# A nanobody against the sheet face of HPr

The binder covers a patch of strands and adjoining loops on phosphocarrier protein HPr from a Clostridia bacterium. This surface mixes hydrophobic side chains with acidic ones, and the binder, a 121-residue nanobody, reaches it with all three CDR loops.

Target sequence: MIIRQLKIVNEAGLHARPAAMFVNLASKFKSSILVEKGDDVYNAKSLISILSSKIVKGDIINLIIEGEDEELAEKALTSLIENML

Starting nanobody: QVQLQESGGGLVQAGGSLRLSCAASRSRTVFLRVNWYRQPPGMQRELVATIRLSGSTDYADSVKGRFTISRDRARNTVYLQMNSLKPEDTGVYYCNARIASFDSQPEEDYWGQGTQVTVSS

This is the structural model for those sequences.
């Protein structure tokens, strides 16, 4: 299990196209992937779940990743959030 | 079902230290938020300390500077380090946690059974 804390730097947060990009990437991994904000978790592989989280620029989130490809998933999702959104 | 288990309570002299532990009984779980509560003899239960997954912590004024809440992610365990203990710290200490599990949804809140802390003068 990997827990990775990240700050959202993208102006739109995880809404619209950034949310779709995030969910599509997360869905390529076999690992279970949760996004934590506050005391709640959201399914990183569900667009509806991610949109309902209302994650905006400046928010601190945790990626919670568990599975056989968890290290690859963590690196890919971290790179997406930090560099490509 | 998930159960919380506290440990590390006992009898200690004033000025001493104890470390309480809170662990979940089930694997593939994560603590989202952990509270330590205490119930002094004949008194209402009171919040002592909080830690969130973000690492954010909060403390009751009566324990600030003496108690430290921390997380060991490798052991999936939350600790309450209690230093400079006073007789007024005597009570039953409870772990209360919001837990996510990869095997169940939604996330839920749980209580431990409590551990006795007695501080003698």
């Amino acid at each position: 299990m990997i827990i990775r804390q990240l700050k959202i730097v993208n102006e739109a947060g995880l809404h619209a196209r950034p949310a779709a990009m995030f969910v599509n990437l997360a869905s390529k991994f076999k690992s279970s992937i949760l996004v934590e904000k506050g005391d709640d978790v959201y399914n990183a592989k569900s667009l509806i779940s991610i949109l309902s989280s209302k994650i905006v620029k400046g928010d601190i989130i945790n990626l919670i990743i568990e599975g056989e490809d968890e290290e690859l998933a963590e690196k890919a999702l971290t790179s997406l959030i930090e560099n490509m959104l | 079902q998930v159960q919380l288990q506290e440990s590390g309570g006992g009898l200690v002299q004033a000025g001493g230290s104890l470390r309480l532990s809170c662990a979940a009984s089930r694997s593939r779980t994560v603590f989202l938020r952990v509270n330590w509560y205490r119930q002094p003899p004949g008194m209402q239960r009171e919040l002592v300390a909080t830690i969130r997954l973000s690492g954010s912590t909060d403390y009751a004024d009566s324990v600030k500077g003496r108690f430290t809440i921390s997380r060991d992610r490798a052991r999936n365990t939350v600790y309450l380090q209690m230093n400079s203990l006073k007789p007024e710290d005597t009570g039953v200490y409870y772990c209360n946690a919001r837990i996510a599990s990869f095997d169940s949804q939604p996330e839920e809140d749980y209580w431990g059974q409590g551990t006795q802390v007695t501080v003698s003068s």

Numbering runs sequentially along each chain, without an antibody scheme. Every structure and effect described here is a model's prediction, untested by experiment. Substitutions are always in the binder, and each design is compared with the parent sequence, meaning the best one so far.

## The margins of CDR3 and CDR2

What does Q105H do to the binder's predicted affinity? Nothing meaningful. Neither glutamine nor histidine at this CDR3 position keeps a steady hold on the target. Binder V30 gains contact with target M1, but the starting sequence remains the parent.

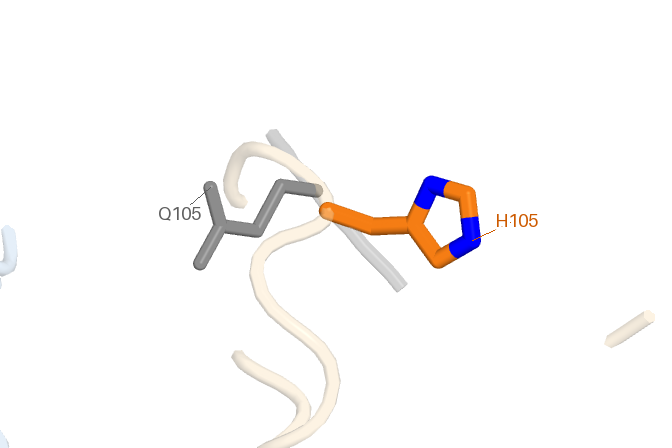
Q105H, with no target residue near enough to draw; close-ups show the old side chain in gray, the new in orange and target residues in blue. Each close-up shows one of several predicted models, with close polar atoms joined by dashes; the text counts only contacts that most of the models share.

How does G55D, in CDR2, look for binding? Very poor: the model no longer places the binder with confidence. G55 has no lasting target contact, so contacts do not explain this. The loop may need glycine's flexibility, or an added negative charge may be unwelcome near an acidic surface.

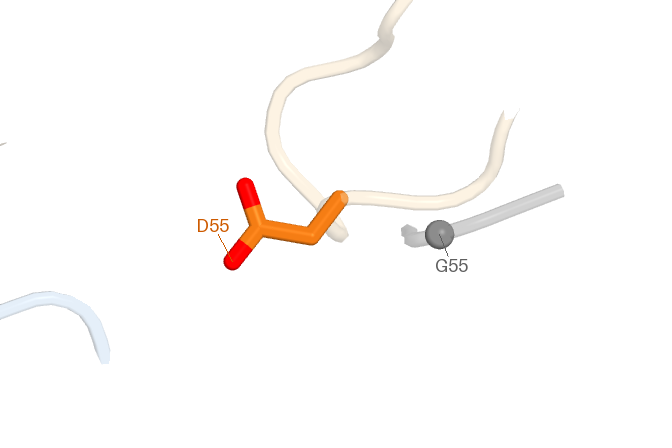
G55D, with no target residue close enough to be shown.

## CDR1 and CDR2 against the strands

Is L32Y harmful or helpful to the modelled complex? Very harmful. In CDR1, L32 rests against target V41, whereas the tyrosine variant finds no reliable binding position. A larger ring with a polar hydroxyl may not fit where leucine sits.

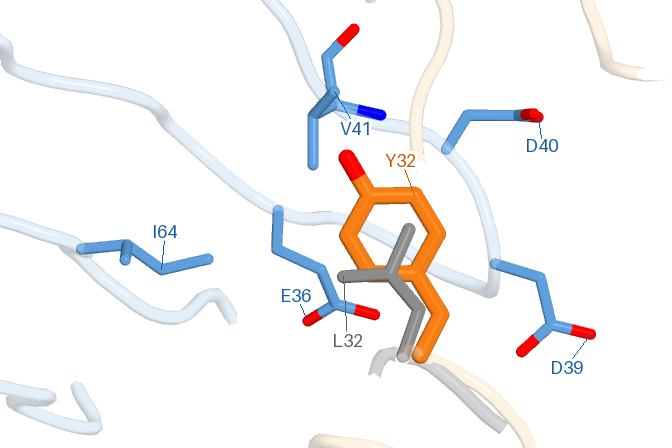
L32Y laid onto the parent's pose, with target E36, D39, D40, V41 and I64.

Which way does predicted binding move with L53Y? Sharply downward. L53, in CDR2, nestles among target I3, E36, N62 and I64, and with tyrosine the model cannot settle on a complex. The ring is plausibly too bulky for this site.

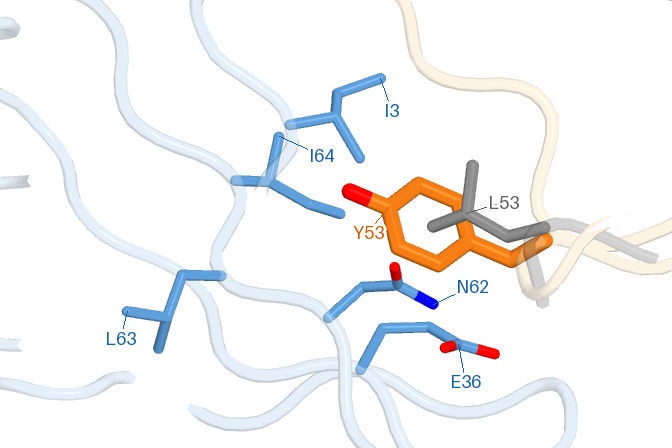
L53Y superimposed on the parent's pose, beside target I3, E36, N62, L63 and I64.

Does L53T make the binder bind better? No, it is predicted to bind far worse, again without a dependable pose. Threonine is small, so excess bulk cannot be the cause. Its hydroxyl may be a poor partner for the target's I3 and I64.

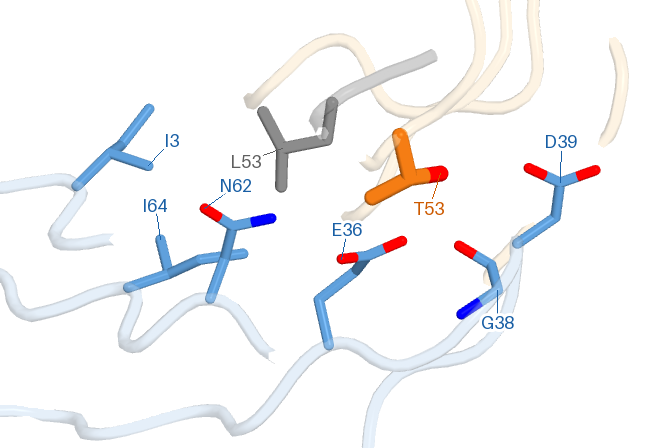
L53T laid onto the parent's pose, with target I3, E36, G38, D39, N62 and I64.

Is L53M expected to enhance or reduce affinity? To reduce it greatly. Methionine is hydrophobic and close to leucine in size, yet the binder's placement becomes uncertain. Shape seems to matter too, since a long, flexible chain fails to stand in for a branched one. The starting sequence is still the parent.

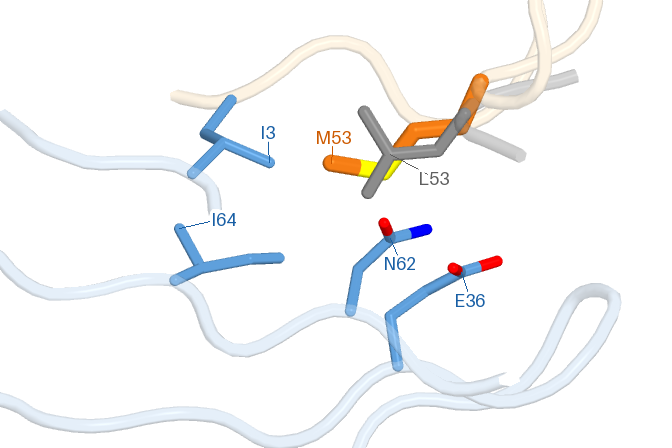
L53M among target I3, E36, N62 and I64.

## CDR3 along the sheet

What does P106E do to predicted affinity? It raises it, and this design becomes the parent. Proline has no steady contact and glutamate only grazes target V41, so the benefit is probably indirect, perhaps through a freer CDR3 backbone. Binder Q105 now meets target L34, R28 hydrogen-bonds to target S32, and V30 reaches target M1. Binder R33 loses its packing against target D39.

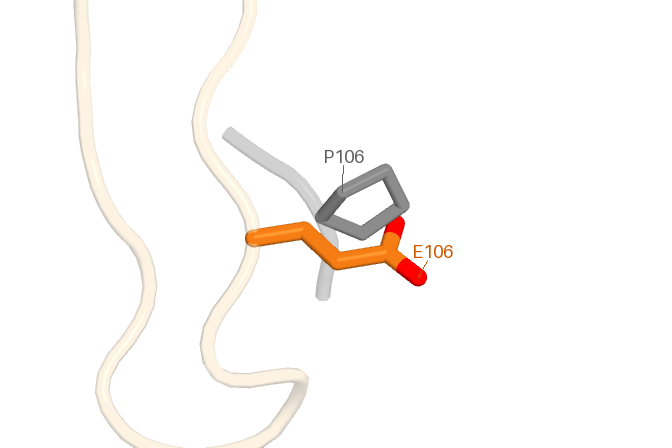
P106E, with no target residue within drawing range.

How does Q105H look on this parent? Promising: predicted binding improves, and the substitution is kept. Q105 now lies against target L34 and N43, hydrogen-bonding to the latter. Histidine gives up that bond but touches both residues, perhaps fitting better with its flat ring. A substitution that was neutral earlier can matter once its position reaches the target.

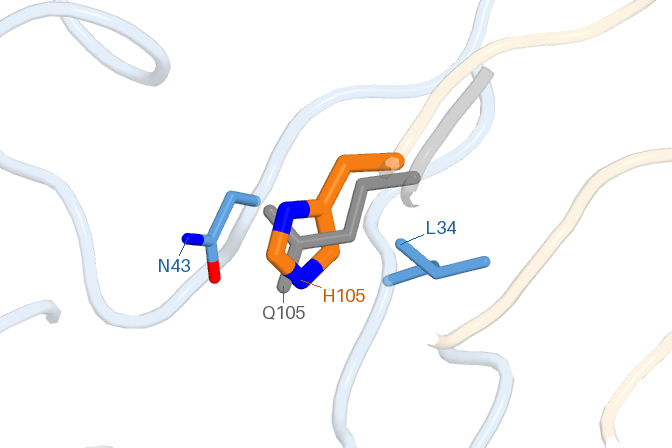
Q105H next to target L34 and N43.

Is F102L harmful or helpful? Neither; it is computed to be roughly neutral and is not adopted. F102 spreads over target M1, S32, L34, I64 and E66. Leucine lets go of M1 and I64, while binder R28 gains a salt bridge to target E66, which may offset the loss.

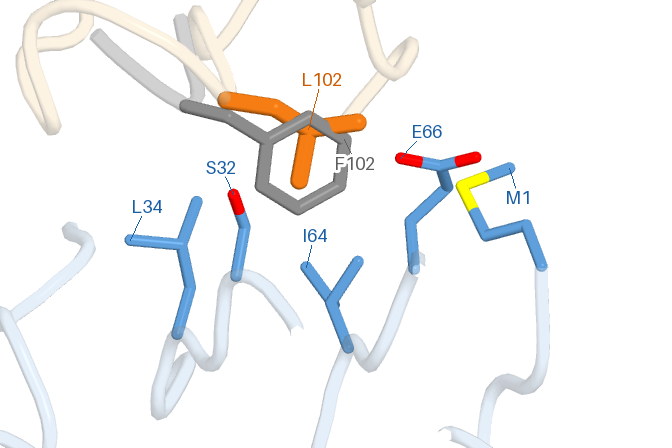
F102L with target M1, S32, L34, I64 and E66.

Which way does binding move when L53V, F102L and E107A come together? Upward, the model predicts, and all three enter the parent sequence. V53 keeps leucine's partners, target I3, E36, N62 and I64, while L102 covers target S32, L34 and E66. E107 sat against the like-charged target D40; alanine removes that charge and just brushes target D39 and V41. Binder L32 and R33 also gain packing against target D39.

Relief of repulsion is a plausible reason, but no design isolates E107A or L53V. Valine is at least tolerated here, which fits a preference at position 53 for compact, branched hydrocarbon.

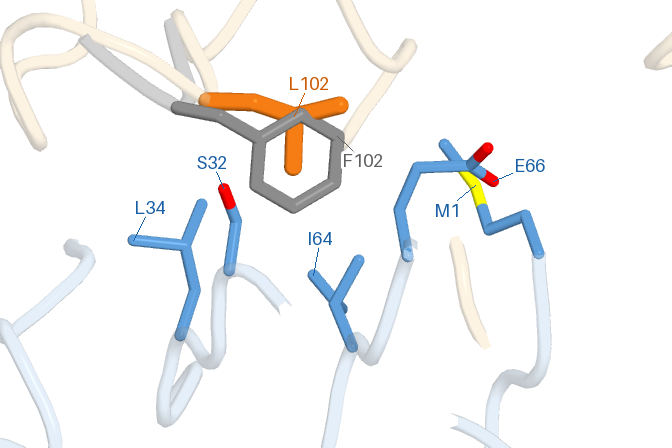
F102L, one of this design's substitutions, with target M1, S32, L34, I64 and E66.

## The acidic edge and the neighbouring strands

Do R28K, R98Y and H105N together make the binder bind better? No, predicted binding is far worse, with no trustworthy pose. In the parent, R28 hydrogen-bonds to target S32, and H105 touches target L34 and N43. R98, in CDR3, forms a salt bridge with target D40 and a hydrogen bond to the backbone of target D39. Losing that arginine's charge is a likely cost, though blame cannot be assigned to one substitution.

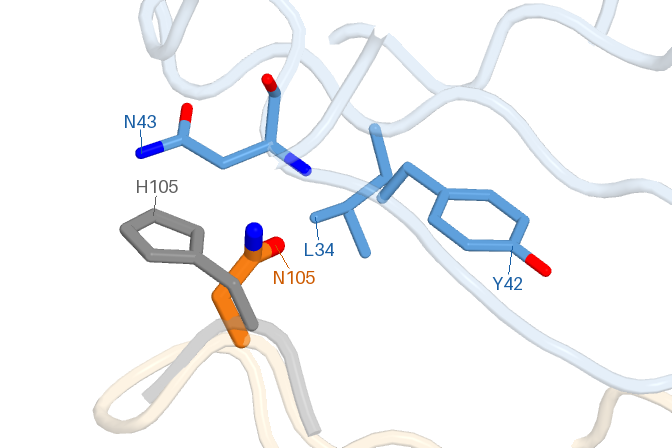
H105N, with the variant laid onto the parent's pose, near target L34, Y42 and N43.

Is L102D expected to enhance or reduce affinity? To reduce it severely. Leucine lies over target S32, L34 and E66, while the aspartate variant has no convincing placement. A carboxylate here would probably cover the hydrophobic L34 poorly and repel E66.

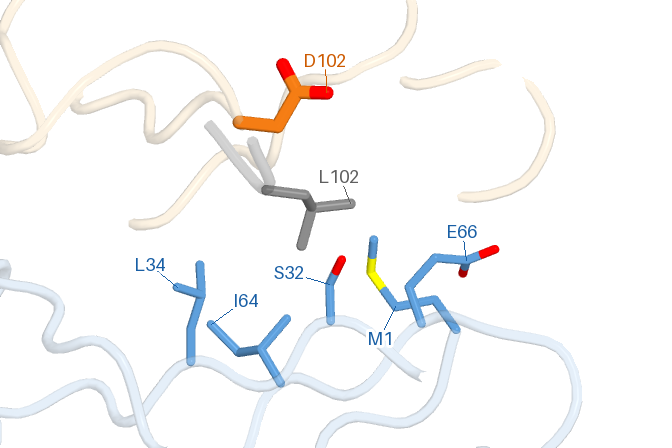
L102D superimposed on the parent's pose, with target M1, S32, L34, I64 and E66.

What does R98D do to predicted affinity? It lowers it steeply. The salt bridge to target D40 and the hydrogen bond to the target D39 backbone disappear, leaving only a glancing touch on D39. Binder L32 and R33 lose their packing there too. This single substitution suggests that the acidic pair needs a positive partner.

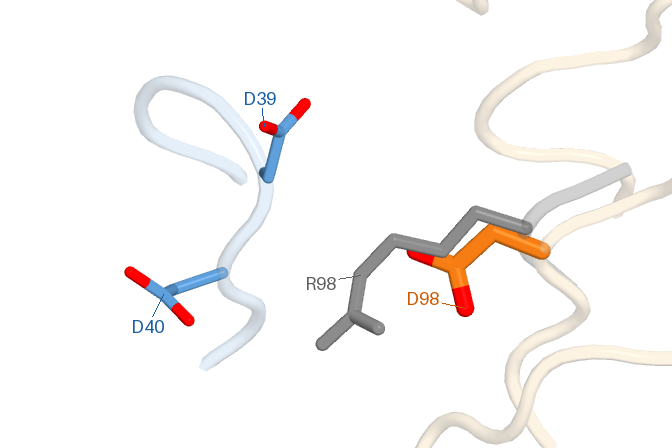
R98D facing target D39 and D40.

How does H105S look for binding? Unremarkable, with predicted binding about unchanged, so histidine stays. Serine keeps contact with target N43 but not L34, and binder R52 gains a salt bridge to target D39. The ring appears dispensable in this setting.

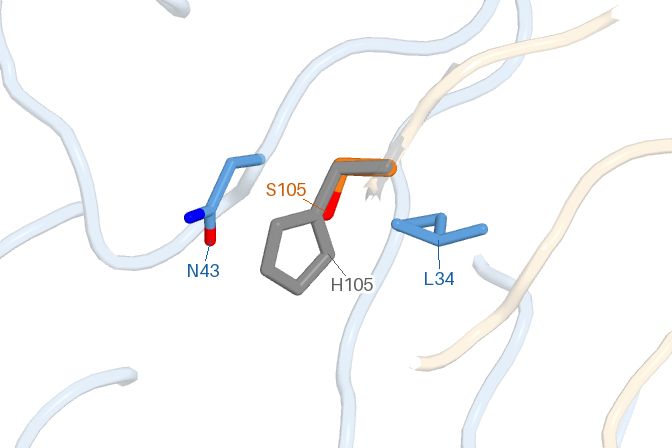
H105S beside target L34 and N43.

Is the combination of R28K, T29I and S101R harmful or helpful? Harmful, according to the model. Lysine loses R28's hydrogen bond to target S32, and binder L102 also slips off that serine. Old and new residues alike only skim target M1 from position 29 and target L34 from position 101. The loosened hold on S32 may explain the decline, though the substitutions are not separated.

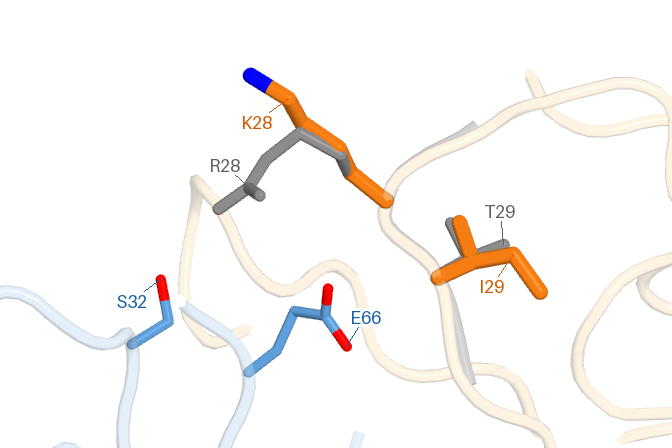
R28K and T29I, with target S32 and E66.

Which way does predicted binding move with the reversion L102F? Neither way to speak of, and leucine is retained. Phenylalanine recovers target M1 and I64, while binder R33 loses packing against target D39. The swap is now neutral in both directions, so a wider footprint need not be a better one.

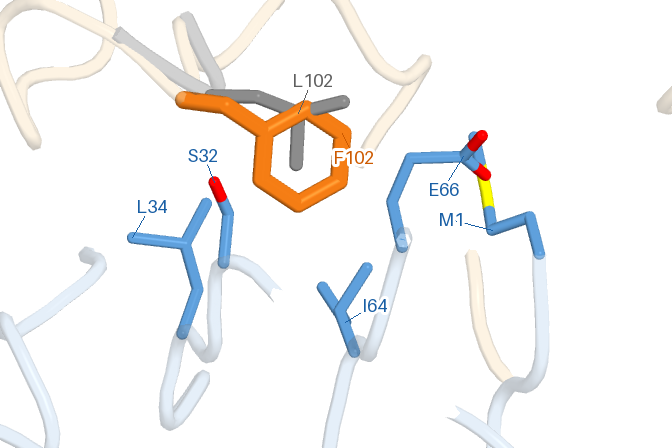
L102F with target M1, S32, L34, I64 and E66.

Do R33S, S101G and L102A together improve binding? No, the prediction is far worse and the complex cannot be placed reliably. Serine cannot make R33's salt bridge to target D39, and alanine offers little to cover target S32, L34 and E66. S101 only grazes target L34, but glycine could loosen the loop. Any of these may contribute.

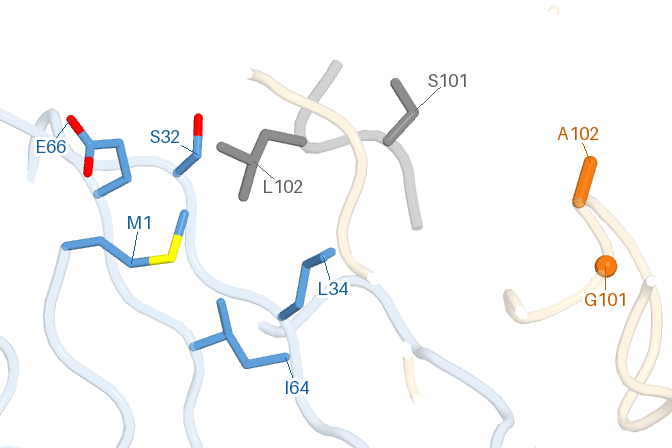
L102A and S101G laid onto the parent's pose, with target M1, S32, L34, I64 and E66.

Is A100V expected to enhance or reduce affinity? To reduce it, so alanine stays. A100 sits against target V41, and valine reaches target L34 as well. Binder R28 gains a salt bridge to target E66, and L102 a backbone hydrogen bond to target S32. However, L102 leaves target L34 and binder L32 leaves target D39, suggesting that the added bulk displaces better packing.

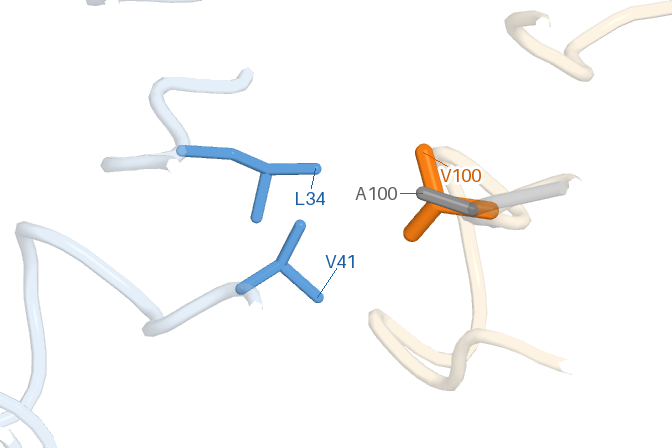
A100V with target L34 and V41.

## The whole interface

The best design carries L53V, F102L, Q105H, P106E and E107A. It is predicted to bind far better than the starting nanobody, with a confidently modelled interface.

Final sequence: QVQLQESGGGLVQAGGSLRLSCAASRSRTVFLRVNWYRQPPGMQRELVATIRVSGSTDYADSVKGRFTISRDRARNTVYLQMNSLKPEDTGVYYCNARIASLDSHEAEDYWGQGTQVTVSS

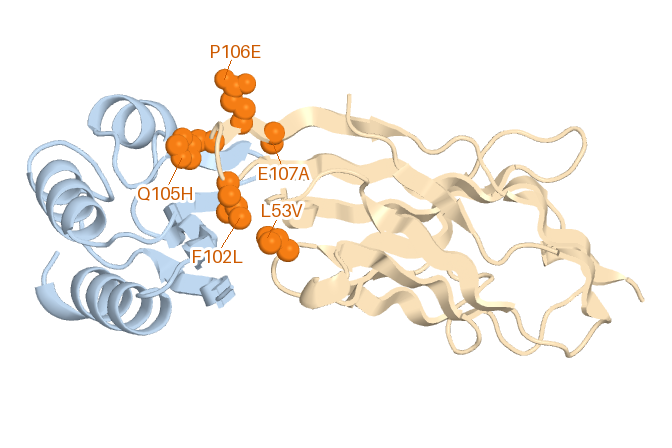
The final complex, with the target in pale blue, the binder in pale orange and the side chains that differ from the start as orange spheres.

The predictions favor positive charge facing the target's D39 and D40, supplied by binder R33 and R98, with the clearest evidence for R98. Along the strands they favor closely fitted hydrophobic groups: leucine or valine at binder position 53 against target I3 and I64, and leucine or phenylalanine at 102 over target L34. Leucine at binder 32 and a small alanine at 100 suit target V41.

Around this core, the favored design keeps binder R28 bonded to target S32, glycine at 55, glutamate in place of proline at 106, and an uncharged residue at 107. Either histidine or serine serves at 105. The models argue against acids at binder positions 55, 98 and 102, tyrosine at 32, tyrosine, threonine or methionine at 53, and extra bulk at 100.